The target is a bacterial tRNA-binding protein: MAIDFDQFLAVDMRVGRVAAVEEFPQARKPAWKLTIDFGPEIGVKRSSAQITNYGREELEGRLVVAVVNFPPRQIGPSMSEVLCLGASDEEGQIILLEPRSDVPLGARVE

The starting antibody Fv, numbered sequentially along each chain: VH: QVQLQQSGAELSKPGASVKMSCKASGYTFDYFWMHWIKQRPGQGLEWIGYIIFENGNTEYNQNFKDKATLTADKSSSTAYMELSSLTSEDSAVYYCARVDDESDYWGQGTTLTVSS VL: DIQLTQSPSSLAVSAGDNVTMSCKSSQSLFDLEVRQSLLAWYQQKPGQSPKLLIYWASERHSGVPDRFTGSGSGTDFTLTISRVQVEDLAIYYCHQGLIYLTFGGGTKLEIK

Predicted complex (target, then binder):
């Protein structure tokens, strides 16, 4: 089904940098708790993601793409403010999207 | 063990305001969200809104934006709901609840009766 | 807003019967972060607070008898109670936690 350009613009996708990665032992499926810096306008946001196929050190400092305009949700004892974007590989693991080169934090995906 | 203890029953007159409380104990989570839900006699559950204790942020069902005001006292782990301009339609049991994707905890309910 | 439509609004059955009730959502309840449908079933007995039966559409909450079975994904969900017992007299609500909270209108189960 085709979409309108306004529908595309309604999804606010931004580039951020993973500032912290924390264990999430309460999660029933393996997941990390992420703190992500989206620059001075948007600020720092929290999320969780089932991406333990990445180690902590692989994630820290990494650029990610996330949708930033969902309402926050309570995921277990944690708050989730953004949705990090990725695609599933053949084994069902989420492979994160990222810019191929540096862009400013908070850059809007076009 | 998480417990939500709500304040006692209220009897009020039309046009007045009422403030009820929900005290949480046994809570060890990073963030503390409190939902409020209305249930009129013989009727279903209606979401009022939530408050986040850590920053005071609220969201309301549109039907309750001019009716309910949610506040919280972080130091006492107590959430409050004030209902204003009471009418007979506000007579109901009001629940506080903590809800996440795999668990919930509900208070025992506070019964509000608005009578002329 | 996400709307949840439950059917039927009420049922009357004999003890020992199997019952099925439906909850339909106006949009998908699948959450990409936890990769689960954020649909729950609650039981509310007369005079009591609601109690969680099923979360993630099909996972039984601790202490819930295995005669309660949740199924479905996306927009269409079903609660099945096998070998209904007298203590199952209640109103059953579906609830979504994907965008704020929404409750279905409920299905009242009566035992003849």
């Amino acid at each position: 089904m085709a979409i309108d350009f306004d529908q595309f613009l309604a999804v606010d996708m931004r580039v951020g940098r993973v500032a912290a990665v924390e264990e999430f032992p309460q999660a029933r499926k393996p997941a990390w708790k992420l703190t992500i810096d989206f620059g001075p306008e948007i600020g720092v946001k929290r999320s969780s993601a089932q991406i333990t196929n990445y180690g902590r050190e692989e994630l820290e400092g990494r650029l990610v793409v996330a949708v930033v305009n969902f309402p926050p949700r309570q995921i277990g004892p944690s708050m989730s403010e953004v949705l990090c974007l990725g695609a599933s590989d053949e084994e069902g693991q989420i492979i994160l999207l990222e810019p191929r080169s540096d862009v400013p934090l908070g850059a809007r995906v076009e | 063990q998480v417990q939500l203890q709500q304040s006692g029953a209220e009897l009020s007159k039309p046009g007045a305001s009422v403030k009820m409380s929900c005290k949480a104990s046994g809570y060890t989570f990073d963030y503390f969200w409190m939902h409020w839900i209305k249930q009129r006699p013989g009727q279903g559950l209606e979401w009022i809104g939530y408050i986040i204790f850590e920053n005071g942020n609220t969201e309301y069902n549109q039907n309750f934006k001019d009716k309910a005001t949610l506040t919280a006292d972080k130091s006492s782990s107590t959430a409050y709901m004030e209902l204003s301009s009471l009418t007979s339609e506000d007579s109901a049991v009001y629940y506080c609840a903590r809800v996440d994707d795999e668990s919930d905890y509900w208070g025992q309910g506070t019964t509000l009766t608005v009578s002329s | 807003d996400i709307q949840l439509t439950q059917s039927p609004s009420s049922l009357a059955v004999s003890a020992g019967d199997n019952v099925t009730m439906s909850c339909k959502s106006s949009q998908s309840l699948f959450d990409l972060e936890v990769r689960q449908s954020l649909l729950a079933w609650y039981q509310q007995k007369p005079g009591q607070s609601p109690k969680l039966l099923i979360y993630w559409a099909s996972e039984r909450h601790s202490g819930v008898p295995d005669r309660f079975t949740g199924s479905g994904s996306g927009t269409d969900f079903t609660l099945t109670i096998s070998r209904v017992q007298v203590e199952d007299l209640a109103i059953y609500y579906c609830h979504q936690g994907l965008i704020y909270l929404t409750f279905g209108g409920g299905t009242k189960l009566e035992i003849k």

All structures and binding effects described here, however plausible, were computed rather than measured.

## Candidate 1

Heavy-chain W33G and D100E were combined with light-chain L32Y and R35S. W33 had covered target P72, R73, Q74 and M79, D100 lay against target Q74 and G76, L32 met target L83, and R35 made only glancing contacts.

The set was predicted to be very harmful, and no reliable pose emerged. Replacing a broad ring with glycine may have cost too much contact, but any of the four could have contributed.

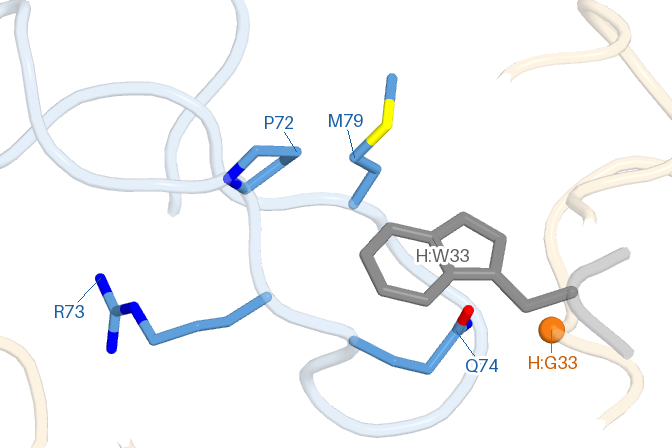
Heavy-chain W33G laid onto the parent's pose near target P72, R73, Q74 and M79, with the old side chain gray, the new orange and the target blue. Each close-up shows one of several predicted models, with close polar atoms joined by dashes; the discussion ignores those that don't recur across predictions.

## Candidate 2

Heavy-chain R98Y accompanied light-chain D31I, Y55I and L98I. D31 had formed a salt bridge with target R73, and Y55 had hydrogen-bonded to target R28. R98 and L98 only brushed target Q74 and R73, respectively.

Affinity was expected to fall sharply, and the complex could not be modelled with confidence. Isoleucine can supply neither polar interaction with those arginines, a plausible explanation.

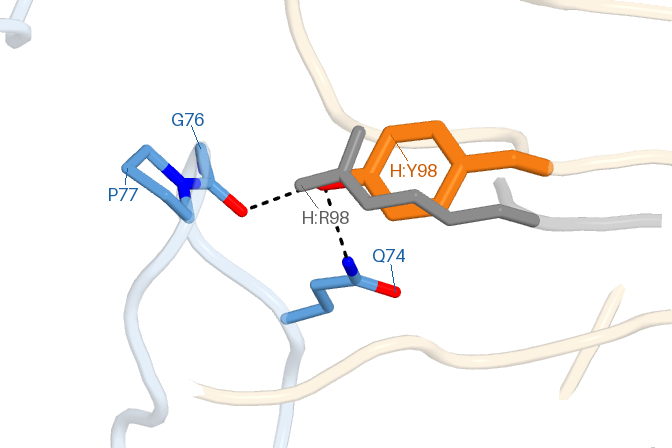
Heavy-chain R98Y near target Q74, G76 and P77.

## Candidate 3

Here the mutations were heavy-chain V99I and D100H plus light-chain Y55S and Y100R. V99 had grazed target Q74, beside D100's contacts with target Q74 and G76. Y55 rested against target R28, and Y100 against target P71.

Together they were predicted to be harmful. The pose shifted, H100 kept only G76, and neither S55 nor R100 held a lasting contact. Losing two aromatic surfaces probably mattered.

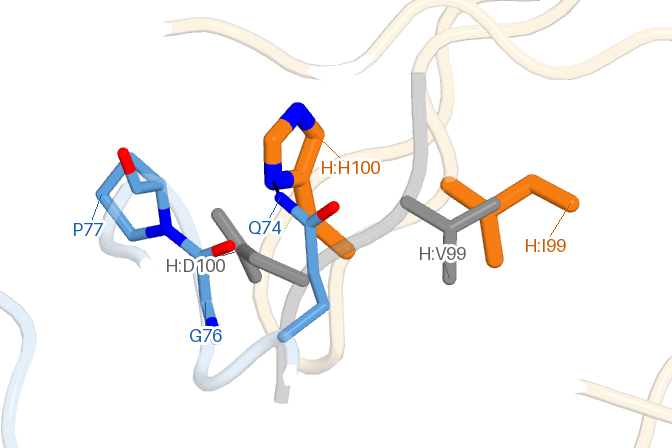
Heavy-chain D100H and V99I near target Q74, G76 and P77, with the parent laid onto the new pose.

## Candidate 4

Heavy-chain D101L changed a CDR-H3 aspartate that hydrogen-bonded to the backbone of target G76.

This mutation alone was expected to reduce affinity greatly, leaving no trustworthy pose. Leucine's side chain cannot accept a hydrogen bond, which suggests that this link helped anchor the loop.

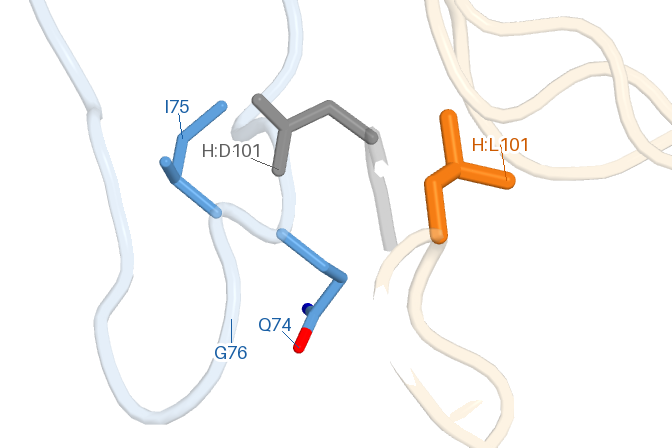
Heavy-chain D101L beside target Q74, I75 and G76.

## Candidate 5

Heavy-chain D30Q joined light-chain L32I, R35L and Y100W. D30 had a salt bridge with target K33 and a backbone bond to target P77. L32 touched target L83, Y100 touched target P71, and R35 skimmed target Q50 and I94, among others.

The combination was predicted to be strongly harmful. Without a dependable pose, the lost salt bridge and altered side-chain shapes remained only suspects.

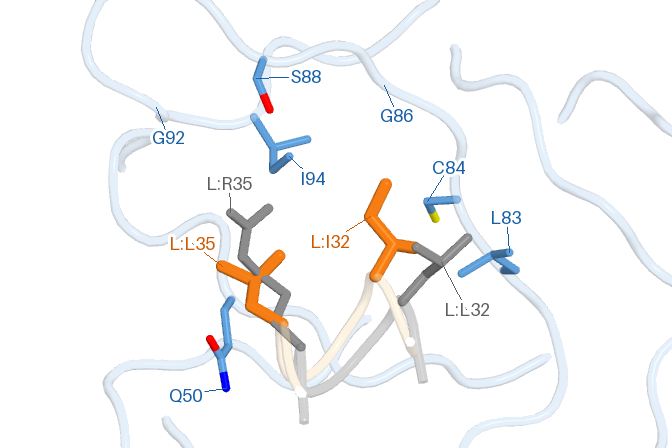
Light-chain R35L and L32I near target Q50, L83, S88 and I94.

## Candidate 6

Light-chain Q36D placed an acid in CDR-L1, where glutamine had scarcely reached target K29.

It was expected to enhance affinity greatly, and this candidate became the parent. D36 formed salt bridges with target R28 and K29. Light-chain R35 gained a backbone bond to K29 and light-chain E59 reached R28, although light-chain Y55 lost its hydrogen bond there. A negative charge facing two positive ones likely explained the gain.

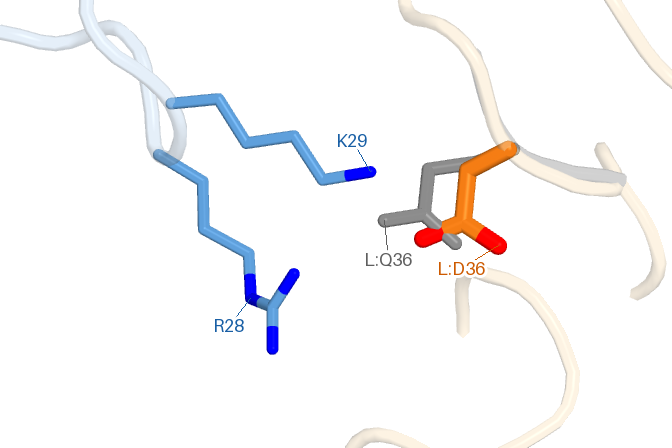
Light-chain Q36D with target R28 and K29.

## Candidate 7

Heavy-chain Y31D and F32Y came with light-chain G97F and I99M. In the parent, Y31 bonded to target Q74 through its backbone, and F32 just reached the same residue. G97 had no stable contact, while I99 lay against target P72 and R73.

The four were predicted to be helpful and were carried forward. D31 kept the backbone bond, Y32 contacted target Q74, G76 and P77, F97 met Q74, and M99 moved to target P71. Light-chain Y55 regained its bond to target R28 as light-chain D36 lost its bridge there. Fuller enclosure of Q74 may have helped, though no mutation was tested separately.

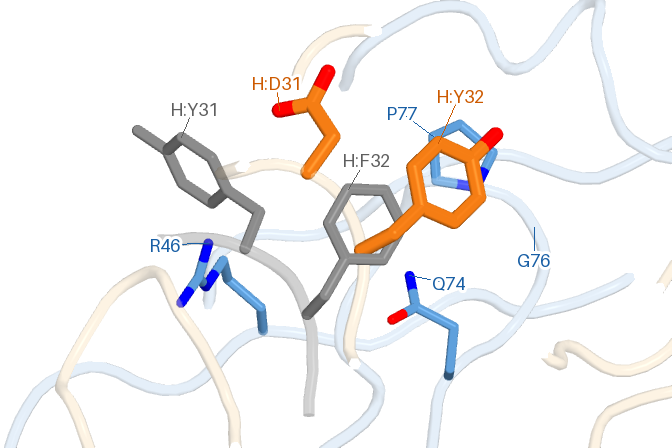
Heavy-chain Y31D and F32Y near target R46, Q74, G76 and P77.

## Candidate 8

Light-chain L98R replaced a CDR-L3 leucine in marginal contact with target R73.

It was predicted to be harmless, with no real gain, and was not kept. Arginine made equally little contact, perhaps why the like charges were tolerated.

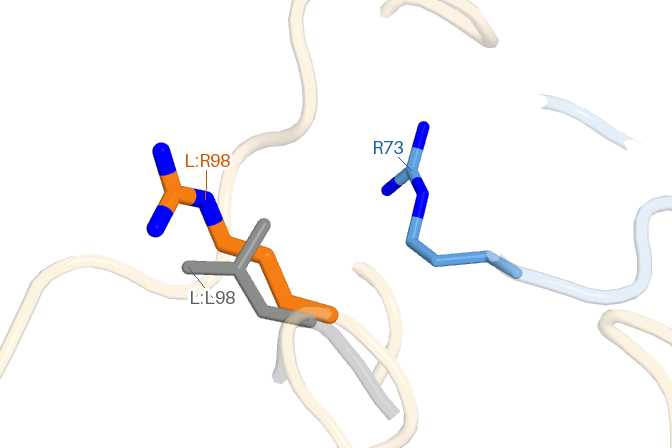
Light-chain L98R beside target R73.

## Candidate 9

Heavy-chain E54F and N55I altered CDR-H2, where E54 had a salt bridge with target R46 and N55 brushed target M79.

The pair was expected to reduce affinity, so the parent stayed. F54 leaned against R46, while I55 still hardly reached M79. The added hydrophobic surface apparently did not repay the lost charge pair.

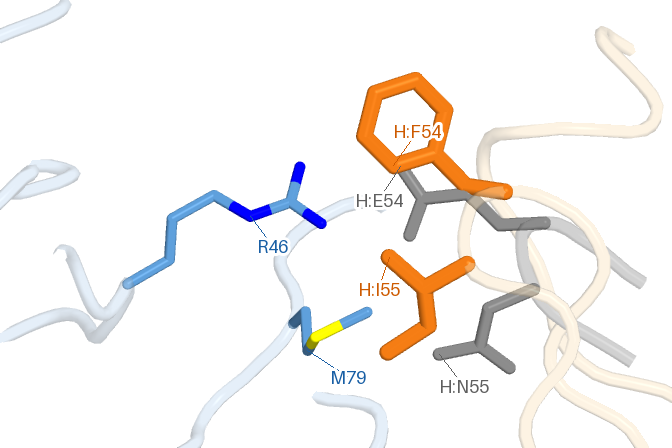
Heavy-chain E54F and N55I with target R46 and M79.

## Candidate 10

Heavy-chain W33D was paired with light-chain E59F. W33 had spanned target P72, R73, Q74 and M79 and hydrogen-bonded to Q74. E59 had a salt bridge with target R28.

These mutations were predicted to be helpful, giving a new parent. D33 retained the backbone bond to Q74 and contact with M79, while F59 lay against R28. Heavy-chain Y50 gained a hydrogen bond to P72's backbone, heavy-chain I52 reached P72, and light-chain L98 bonded to R73 through its backbone. Removing the bulky ring may have let these neighbours approach, but F59 could share the credit.

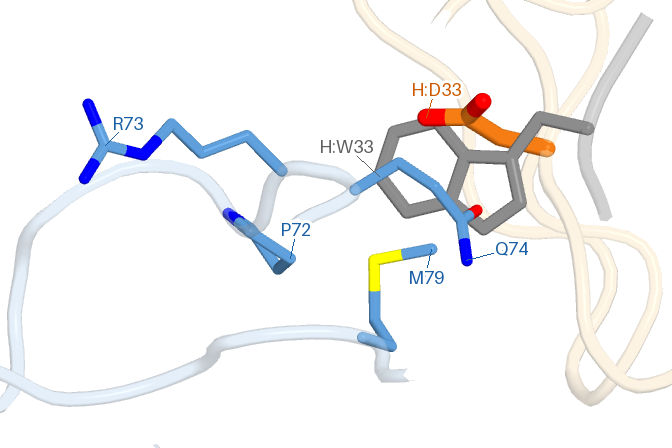
Heavy-chain W33D among target P72, R73, Q74 and M79.

## Candidate 11

Heavy-chain D33F and light-chain L38Y introduced two rings. D33 had contacted target Q74 and M79, while L38 only grazed target R73.

A large reduction in affinity was expected. F33 added contacts with target P72 and R73, and Y38 hydrogen-bonded to R73. However, heavy-chain Y50 and I52 lost P72, and light-chain D31 lost its salt bridge with R73. The rings may have displaced better partners.

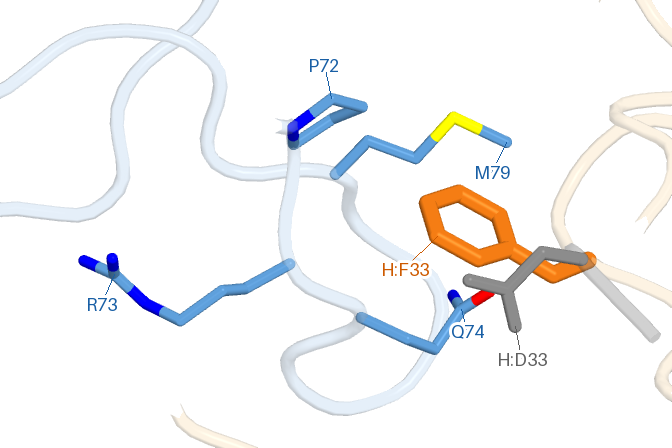
Heavy-chain D33F among target P72, R73, Q74 and M79.

## Candidate 12

Heavy-chain V99I, now on its own, enlarged a residue that lightly touched target Q74.

Expected affinity was essentially unchanged, and the parent stayed. Isoleucine remained peripheral, suggesting that candidate 3's trouble came from its other mutations.

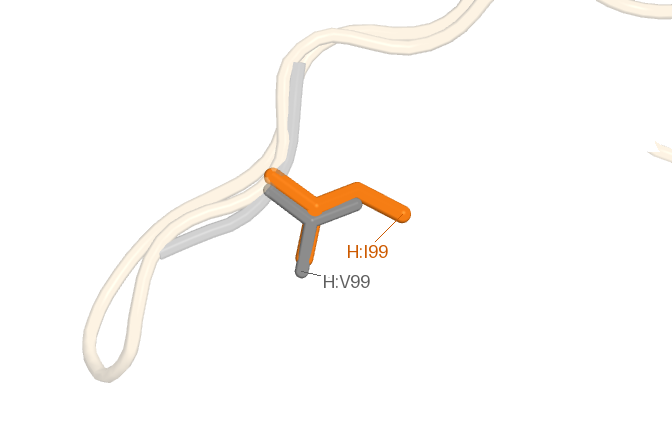
Heavy-chain V99I, with no target residue close enough to draw.

## Candidate 13

Heavy-chain Y50G and light-chain F97S removed two rings. Y50 had hydrogen-bonded to the backbone of target P72, and F97 had rested against target Q74.

This pair was predicted to be very harmful. Neither replacement held a contact, and the backbone bonds from heavy-chain D101 to Q74 and light-chain L98 to target R73 also disappeared. One or both rings probably supported the surrounding network.

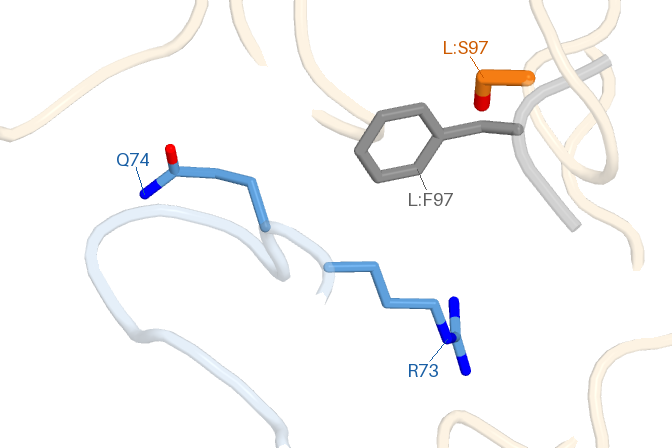
Light-chain F97S near target R73 and Q74.

## Candidate 14

Heavy-chain D31Y restored the original tyrosine, alongside light-chain Y55D. D31 had a backbone bond to target Q74, while Y55 lay along target R28 and hydrogen-bonded to it.

Affinity was expected to drop steeply, and no credible pose was found. Since tyrosine had been accommodated at heavy-chain 31 before, losing the light-chain ring seemed the likelier cause, even with an acid offered to R28.

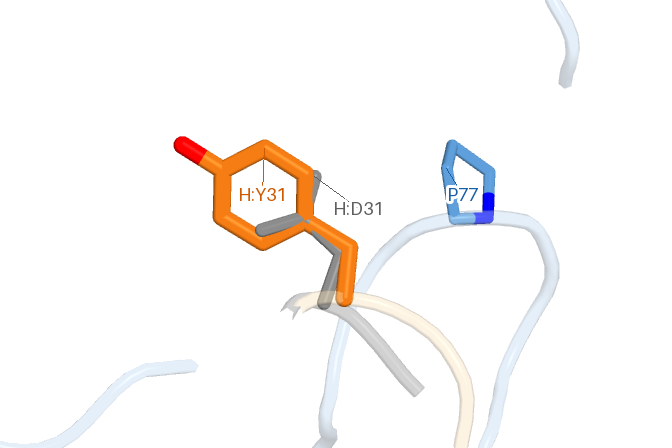
Heavy-chain D31Y laid onto the parent's pose near target P77.

## Candidate 15

Light-chain V34T swapped a methyl for a hydroxyl. Valine had contacted target I75 and bonded through its backbone to target Q50.

The swap was predicted to be harmful. Threonine kept both interactions, though light-chain R35 lost target I94. The contacts explained little, but a hydroxyl may be poorly suited beside nonpolar I75.

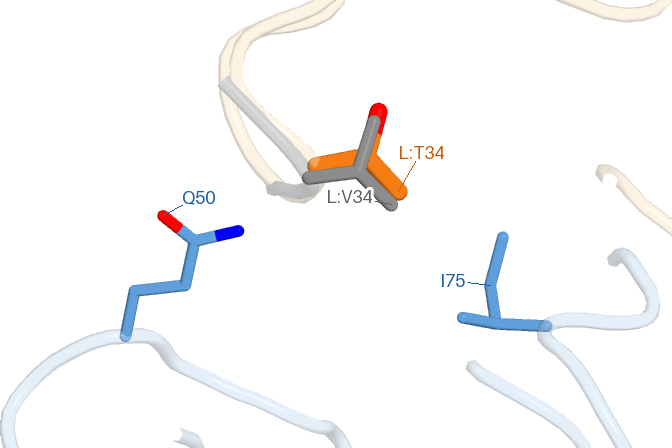
Light-chain V34T with target Q50 and I75.

## What the predictions favor

The best design was candidate 10: VH: QVQLQQSGAELSKPGASVKMSCKASGYTFDDYDMHWIKQRPGQGLEWIGYIIFENGNTEYNQNFKDKATLTADKSSSTAYMELSSLTSEDSAVYYCARVDDESDYWGQGTTLTVSS VL: DIQLTQSPSSLAVSAGDNVTMSCKSSQSLFDLEVRDSLLAWYQQKPGQSPKLLIYWASFRHSGVPDRFTGSGSGTDFTLTISRVQVEDLAIYYCHQFLMYLTFGGGTKLEIK

It carried heavy-chain Y31D, F32Y and W33D with light-chain Q36D, E59F, G97F and I99M. Its interface was modelled confidently, and its predicted affinity was far above that of the start.

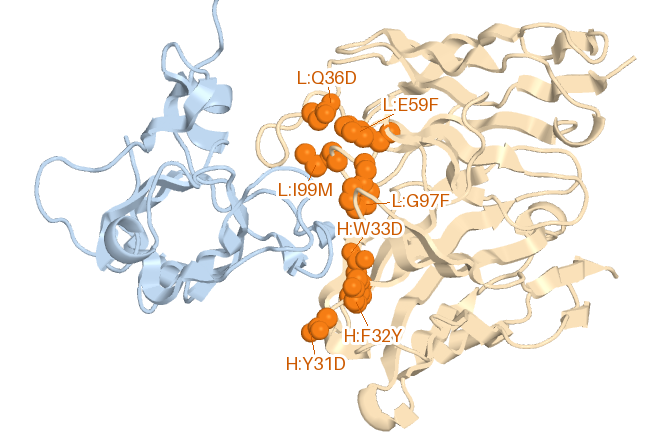
The final complex, with the target pale blue, the binder pale orange and the changed side chains as orange spheres.

The predictions favored acids facing the target's basic residues: light-chain D36 at K29, light-chain D31 and E33 at R73, and heavy-chain E54 at R46. Target R28 was flanked by rings, namely light-chain Y55, W56 and F59.

Along target P71 to P77, they favored heavy-chain D101 and Y50 bonding to the backbone, heavy-chain Y32 and light-chain F97 around Q74, and nonpolar light-chain V34 beside I75.

The clearest things to avoid were leucine at heavy-chain 101 and threonine at light-chain 34. Combined mutations also argued, less directly, against removing light-chain Y55, stripping the rings near target P72 and Q74, or crowding target R73 at the expense of its salt bridges.